Fitting a nanobody to a mixed polar and nonpolar site on PilT

This site on the bacterial twitching motility protein PilT posed a problem of mixed chemistry. Its helices and loops set leucines and other nonpolar side chains beside acidic ones. Covering nonpolar surface is generally favorable, whereas stripping water from a carboxylate is costly unless something replaces it.

The target sequence was: MLLLDTHVLVWLDEGSHRLGANALQAIIESLPAGQLGVATISFWEIAMLIEKNRLTMQTALDVWRSDLLQAGLVEFPLQGTTALRAGQLQMFHGDPADRIIVATAIENGATLVTADEKILSWVPLQQKIDARL

The starting nanobody was: AVQLQASGGGFVQPGGSLRLSCAASGFTFELTRDGWFRQAPGKEREFVSSIISNSDYTNYADSVKGRFTISRDNSKNTVYLQMNSLRAEDTATYYCAKANGLTFYPRNLYWGQGTQVTVSS

Backbone model:
Amino acid sequence: MLLLDTHVLVWLDEGSHRLGANALQAIIESLPAGQLGVATISFWEIAMLIEKNRLTMQTALDVWRSDLLQAGLVEFPLQGTTALRAGQLQMFHGDPADRIIVATAIENGATLVTADEKILSWVPLQQKIDARL
Amino acid sequence: AVQLQASGGGFVQPGGSLRLSCAASGFTFELTRDGWFRQAPGKEREFVSSIISNSDYTNYADSVKGRFTISRDNSKNTVYLQMNSLRAEDTATYYCAKANGLTFYPRNLYWGQGTQVTVSS
Repeated sequence: MLLLDTHVLVWLDEGSHRLGANALQAIIESLPAGQLGVATISFWEIAMLIEKNRLTMQTALDVWRSDLLQAGLVEFPLQGTTALRAGQLQMFHGDPADRIIVATAIENGATLVTADEKILSWVPLQQKIDARL
Repeated sequence: AVQLQASGGGFVQPGGSLRLSCAASGFTFELTRDGWFRQAPGKEREFVSSIISNSDYTNYADSVKGRFTISRDNSKNTVYLQMNSLRAEDTATYYCAKANGLTFYPRNLYWGQGTQVTVSS
């Protein structure tokens, strides 16, 4: 089970070569098995970026999300236990959305795919893939 | 530059079959969603079918389920639409489309030129 960080979802959808070959291969292999997911908070992050004019999308965000799910992407809802874990991460210096994504990965036993160095360097998260490789 | 070439259209009697092909070039991202849309005169372009590269994940419009089959040959960078049990209402210009990643919305959508399918007696 892979969980995509928000920027990785965006890179995947735009065909960005910033997404490394190893990470892309893992994503391709996980999709048919229903083993590729995203946290609900990532759609909130994307919505905020669009509202702040830091991301442009040519279709309505809810249509885009629905198409992703129809393509086989699994969405992990934010549960109360996940929210508490996100607030309690020790020595993690990520922003609130990063904390929620990391906690979602931990709670669901998922491997987090990310290029965020704060997440990649945080030792307590064992299951992670560098999205650039 | 990305180029898509649709071919295989023609005239066919009701109940007949055609196979459409869409050959792609200039595309470098390994995960794509490929598909077919169609447009009858005076109507809006409508979704027909899609497939994700390197997977068995396919999708079909309700109007073509059970009659049309989408497939892909990665060695030729070509997507196929096998159309069986054709009906007069399938008459349209058929367009292939290709998108990077998982979605089929216009952020990264590329279109081929159309190929005409005409189903009549």

All structures and binding effects described here were computed, and none was measured. Numbering is sequential along each chain and follows no antibody scheme. Each variant was made from, and compared with, the current lead, initially the starting nanobody.

The first variant, L102V, shortened a CDR3 leucine that rested against target Leu12 and Leu68. Predicted binding was essentially unchanged, and the leucine stayed. Valine only grazed these residues and their neighbors, suggesting that a smaller nonpolar side chain was tolerated but offered no advantage.

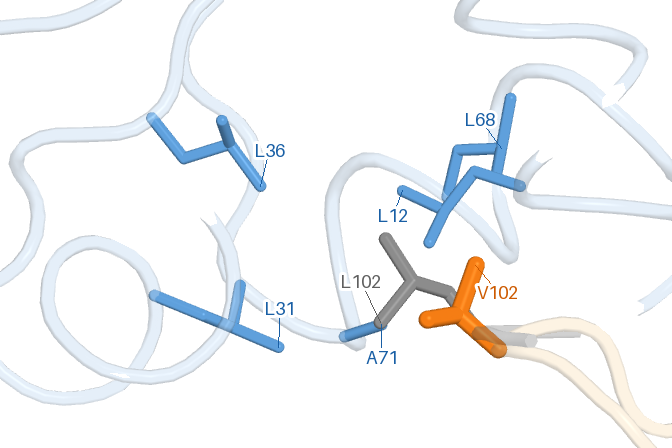
L102V is shown near target Leu12, Leu68 and Ala71, with the old side chain gray, the new one orange and target residues blue. Throughout, dashed lines are the polar contacts of just the one model drawn; the text goes by what most predictions agree on, which may be fewer bonds.

L102R replaced the same leucine, beside target Leu12 and Leu68, with arginine. This variant was predicted to bind far worse and was dropped. It had no reliable bound position from which to read contacts, but a long, charged side chain probably suited the leucine-lined surface poorly.

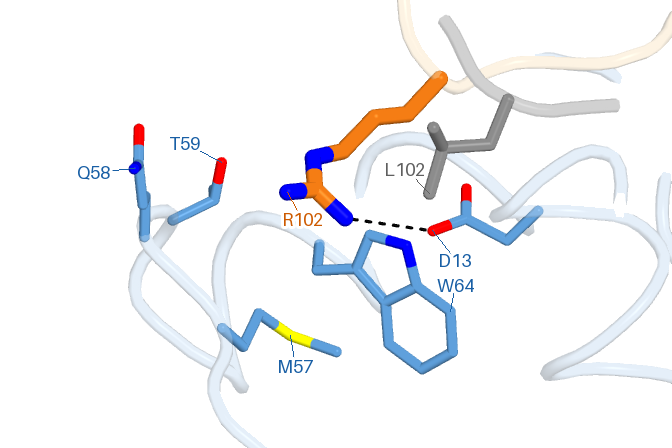
L102R is shown with target Asp13, Gln58 and Trp64, the old binder superimposed on the new pose.

Next, L31E was paired with R107K. Binder Leu31 in CDR1 lay against target Leu12 and Ile28, while Arg107 in CDR3 only brushed target Gln58. The modelled interface deteriorated sharply, and neither replacement was kept. The nanobody could not be placed with confidence. A carboxylate facing nonpolar residues seemed the likelier cause, although the replacements were not tested separately.

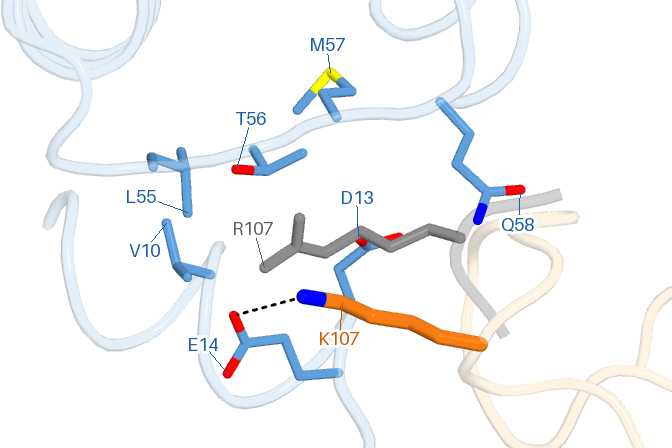
R107K is shown with target Asp13, Glu14, Thr56 and Gln58.

Y105N and P106T changed adjacent CDR3 residues. Tyr105 touched target Thr59, and Pro106 had no lasting contact. Together they were predicted to improve binding, and this variant became the current lead. Asn105 still met Thr59 and added a hydrogen bond to target Asp67, while Thr106 settled against target Asp13. Elsewhere, binder Asn108 gained a hydrogen bond to the backbone of target Glu14, and binder Arg33 lost its salt bridge to Asp67. Small polar groups may have suited these acidic surroundings, but neither replacement could be credited alone.

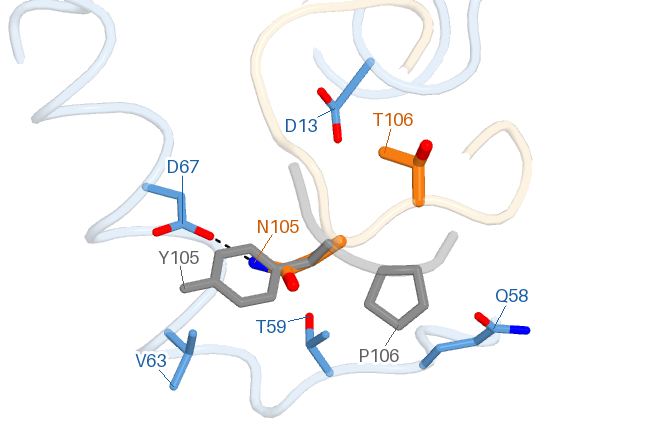
Y105N and P106T are shown with target Asp13, Thr59 and Asp67.

G101S added a side chain to a CDR3 glycine that skimmed target Leu12 and Asp13. The variant underperformed in silico, so glycine remained. Serine hydrogen-bonded to both the backbone and side chain of Asp13, but binder Thr103 lost its backbone hydrogen bond and packing with that residue. The new bonds apparently came at the expense of a better arrangement.

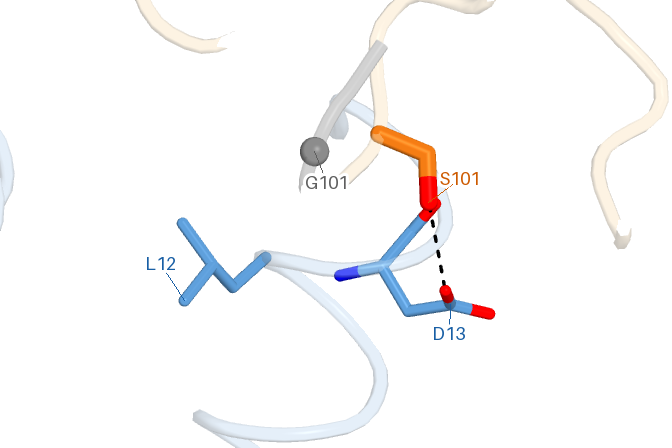
G101S is shown with target Leu12 and Asp13.

Another variant combined Y57F and L102Y. Tyr57 in CDR2 lay over target Gln70 and Ala71 and hydrogen-bonded to the Gln70 backbone. Binder Leu102 touched target Leu12 and Leu68, its backbone bonding to target Asp13. The pair was predicted to impair binding and was set aside. Phe57, lacking the hydroxyl, lost the hydrogen bond and met target Leu31, Ala71 and Gly72. Tyr102 made extensive contacts, including hydrogen bonds to the target backbone at Ala71 and Leu73, while binder Leu31 came away from target Ile28. Either the missing hydroxyl or the added bulk could have been responsible.

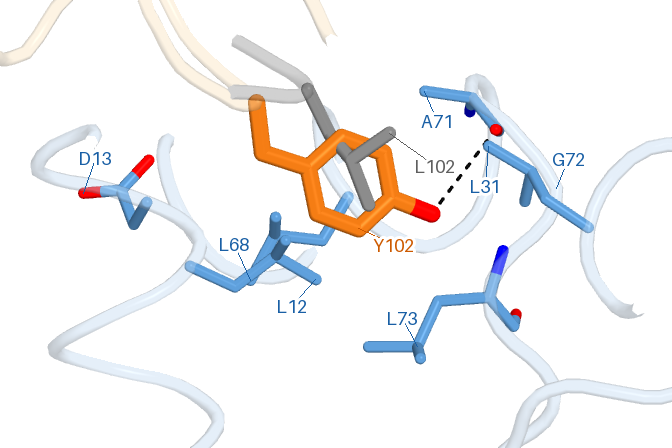
L102Y is shown with target Leu12, Leu68, Ala71 and Leu73.

N108E exchanged the CDR3 asparagine that bonded to the backbone of target Glu14 for glutamate. The modelled interface deteriorated, and the current lead stood. Glu108 scarcely reached Glu14. Unlike an amide, a carboxylate cannot donate a hydrogen bond, and it may also have been repelled by the target's nearby acids.

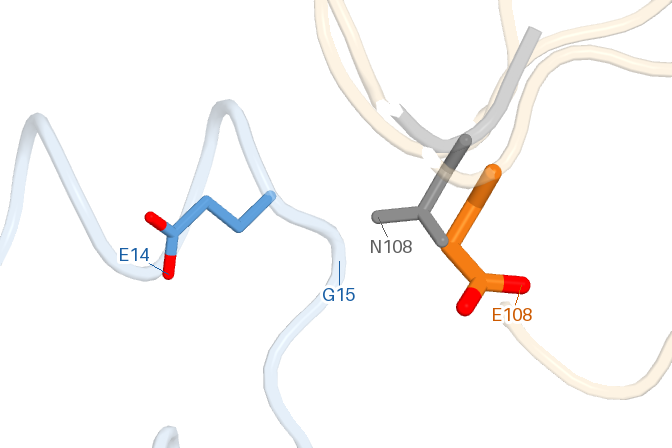
N108E is shown with target Glu14 and Gly15.

Y57I put a branched aliphatic residue in place of the binder tyrosine that covered target Gln70 and Ala71 and bonded to the Gln70 backbone. This variant outperformed the current lead in silico and took its place. Ile57 nestled against target Leu31 and Ala71, while binder Asn59 took up the packing and backbone hydrogen bond at Gln70. Isoleucine plausibly fitted the nonpolar patch while leaving a neighbor room to satisfy the polar group.

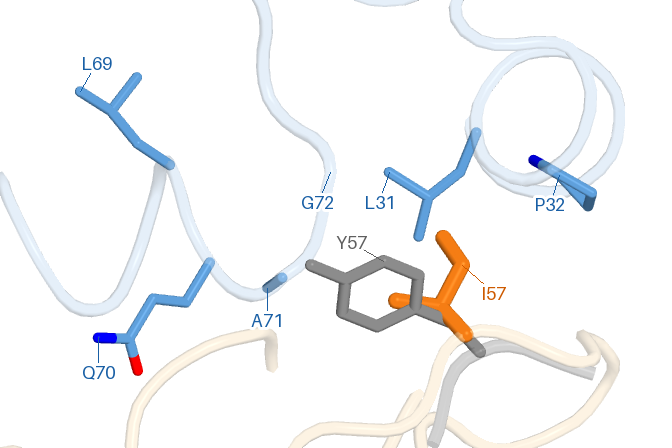
Y57I is shown with target Leu31, Gln70 and Ala71.

E30D and L31H came together in CDR1, where Glu30 leaned on target Ile28 and binder Leu31 touched target Leu12 and Ile28. The prediction was for much worse binding, and both were discarded. No dependable bound arrangement emerged. As with the earlier glutamate, a more polar residue at binder position 31 may have spoiled the nonpolar contact, though shortening Glu30 could also have contributed.

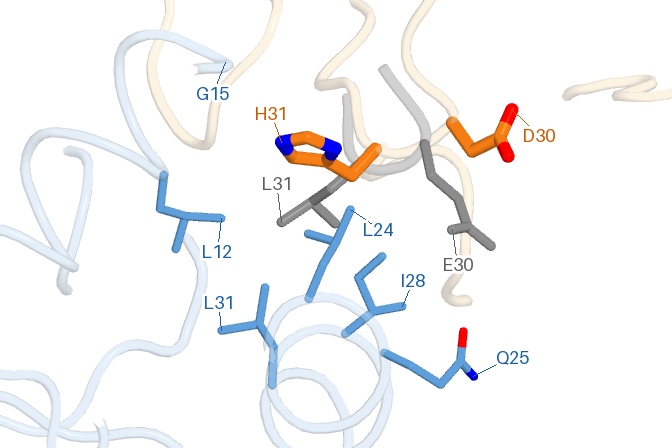
E30D and L31H are shown with target Leu12, Leu24 and Ile28.

I52F enlarged a CDR2 isoleucine that sat against target Ala71. It was predicted to impair binding and was not carried forward. Phe52 reached target Leu31 as well as Ala71, but binder Ile57 lost Ala71, and binder Phe29 and Glu30 lost target Leu12 and Ile28, respectively. Despite some gains elsewhere, the ring seemed to displace well-seated neighbors.

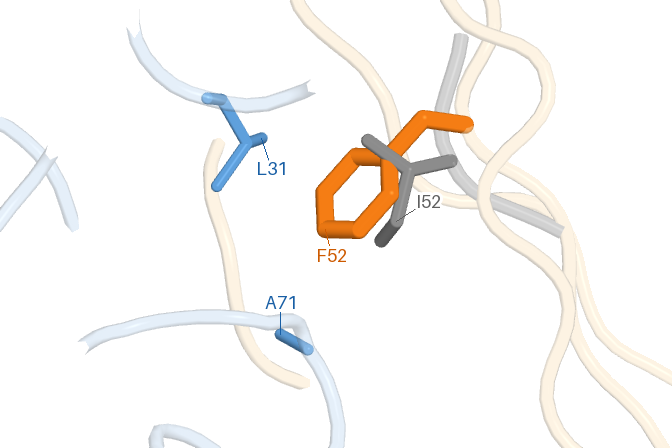
I52F is shown with target Leu31 and Ala71.

T103N altered a CDR3 threonine that hydrogen-bonded to target Asp13 through both backbone and side chain, and also touched target Trp64, Asp67 and Leu68. The variant was predicted to bind worse, so threonine stayed. Asn103 kept the latter contacts but lost Asp13, and binder Leu102 lost its own backbone bond to that aspartate. Threonine's short reach and hydroxyl probably held the loop in a geometry that the amide could not reproduce.

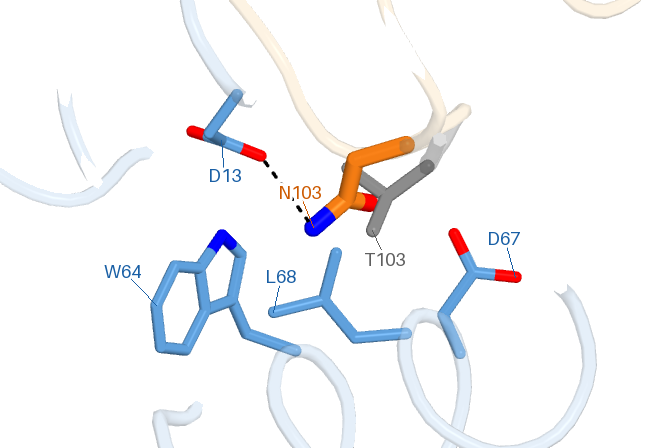
T103N is shown with target Asp13, Trp64, Asp67 and Leu68.

N100D introduced a charge at a CDR3 asparagine in only faint contact with target Asp13 and Gly15. The modelled interface improved, making this variant the current lead. Asp100 rested against Gly15. That modest change did not readily explain the gain, particularly so near acidic target residues.

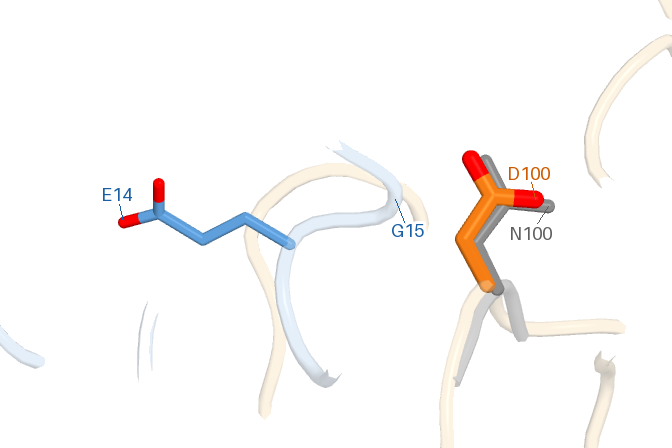
N100D is shown with target Glu14 and Gly15.

With I57S, serine replaced the binder isoleucine lying against target Leu31 and Ala71. The variant underperformed in silico and was left behind. Ser57 hardly met Ala71, and binder Arg33 lost a hydrogen bond to the backbone of target Asp67. Serine was probably too small and polar to cover the patch.

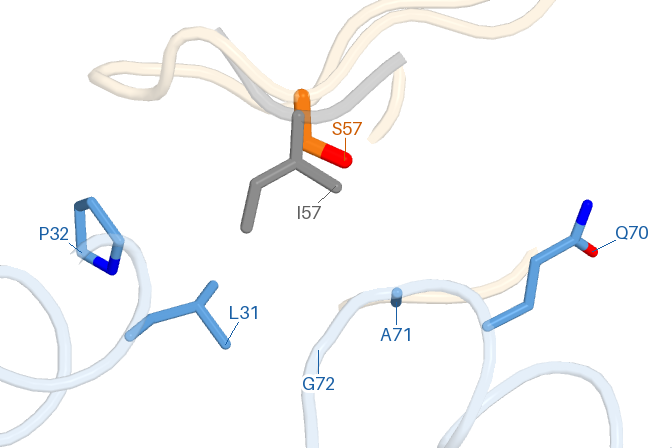
I57S is shown with target Leu31, Gln70 and Ala71.

F29G removed the CDR1 ring that spanned target Leu12, Gly15 and Leu24. This was predicted to impair binding severely, and phenylalanine was retained. Gly29 made no persistent contact, binder Asp100 left Gly15, and binder Arg107 lost a salt bridge with target Glu14. The ring likely both buried nonpolar surface and helped CDR3 sit beside it.

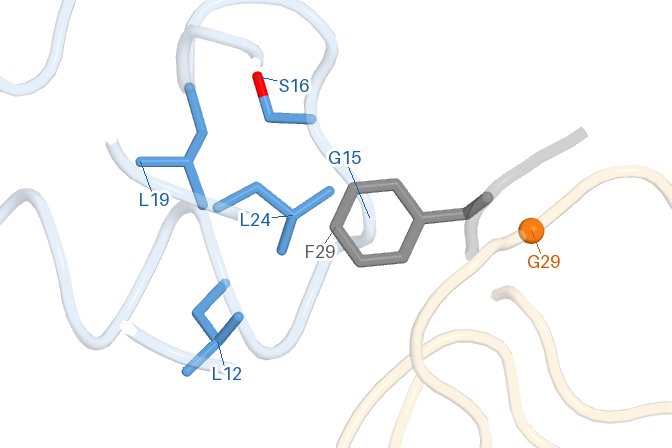
F29G is shown with target Leu12, Gly15 and Leu24.

I57M placed a longer, flexible side chain where the binder's isoleucine touched target Leu31 and Ala71. The modelled interface deteriorated, and isoleucine stayed. Met57 kept Ala71 but missed target Leu31. Taken with the tyrosine and serine results, this suggested that the position favored a compact, branched shape as well as nonpolar character.

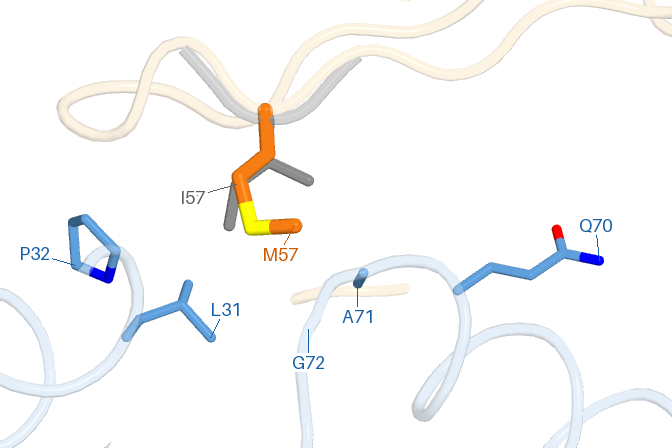
I57M is shown with target Leu31, Pro32 and Ala71.

The best design overall carried Y57I, N100D, Y105N and P106T. It was predicted to bind far better than the starting nanobody, although its interface was modelled with only moderate confidence.

Its sequence was: AVQLQASGGGFVQPGGSLRLSCAASGFTFELTRDGWFRQAPGKEREFVSSIISNSDITNYADSVKGRFTISRDNSKNTVYLQMNSLRAEDTATYYCAKADGLTFNTRNLYWGQGTQVTVSS

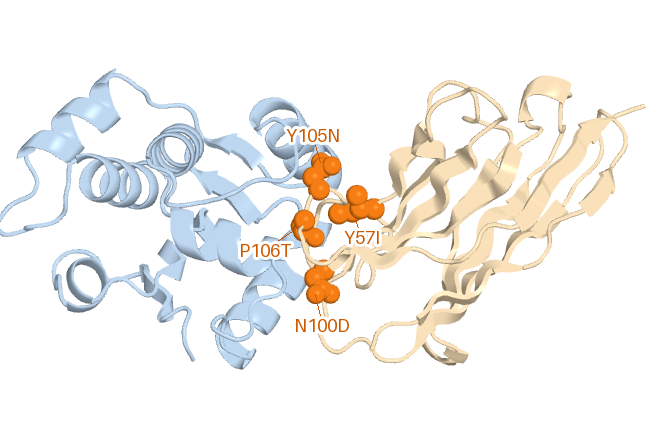
The final complex is shown with the target pale blue, the binder pale orange and the side chains changed by Y57I, N100D, Y105N and P106T as orange spheres.

On PilT's nonpolar surface, the predictions favored well-fitted hydrophobic side chains: the ring of binder Phe29 over target Leu12, Gly15 and Leu24, binder Ile52 and Ile57 around target Ala71, and leucine or valine at binder position 102. Binder Leu31 appeared to belong with these, though it was only replaced in paired variants.

At the polar parts, they favored well-placed hydrogen bond donors, notably binder Thr103 at target Asp13 and binder Asn108 at the backbone of target Glu14. In the same binder loop they preferred Asp100, Gly101 and the Asn105 and Thr106 pair. They argued against putting charge on the nonpolar surface, removing the ring at binder position 29, adding one at position 52, and gaining new contacts by displacing established ones.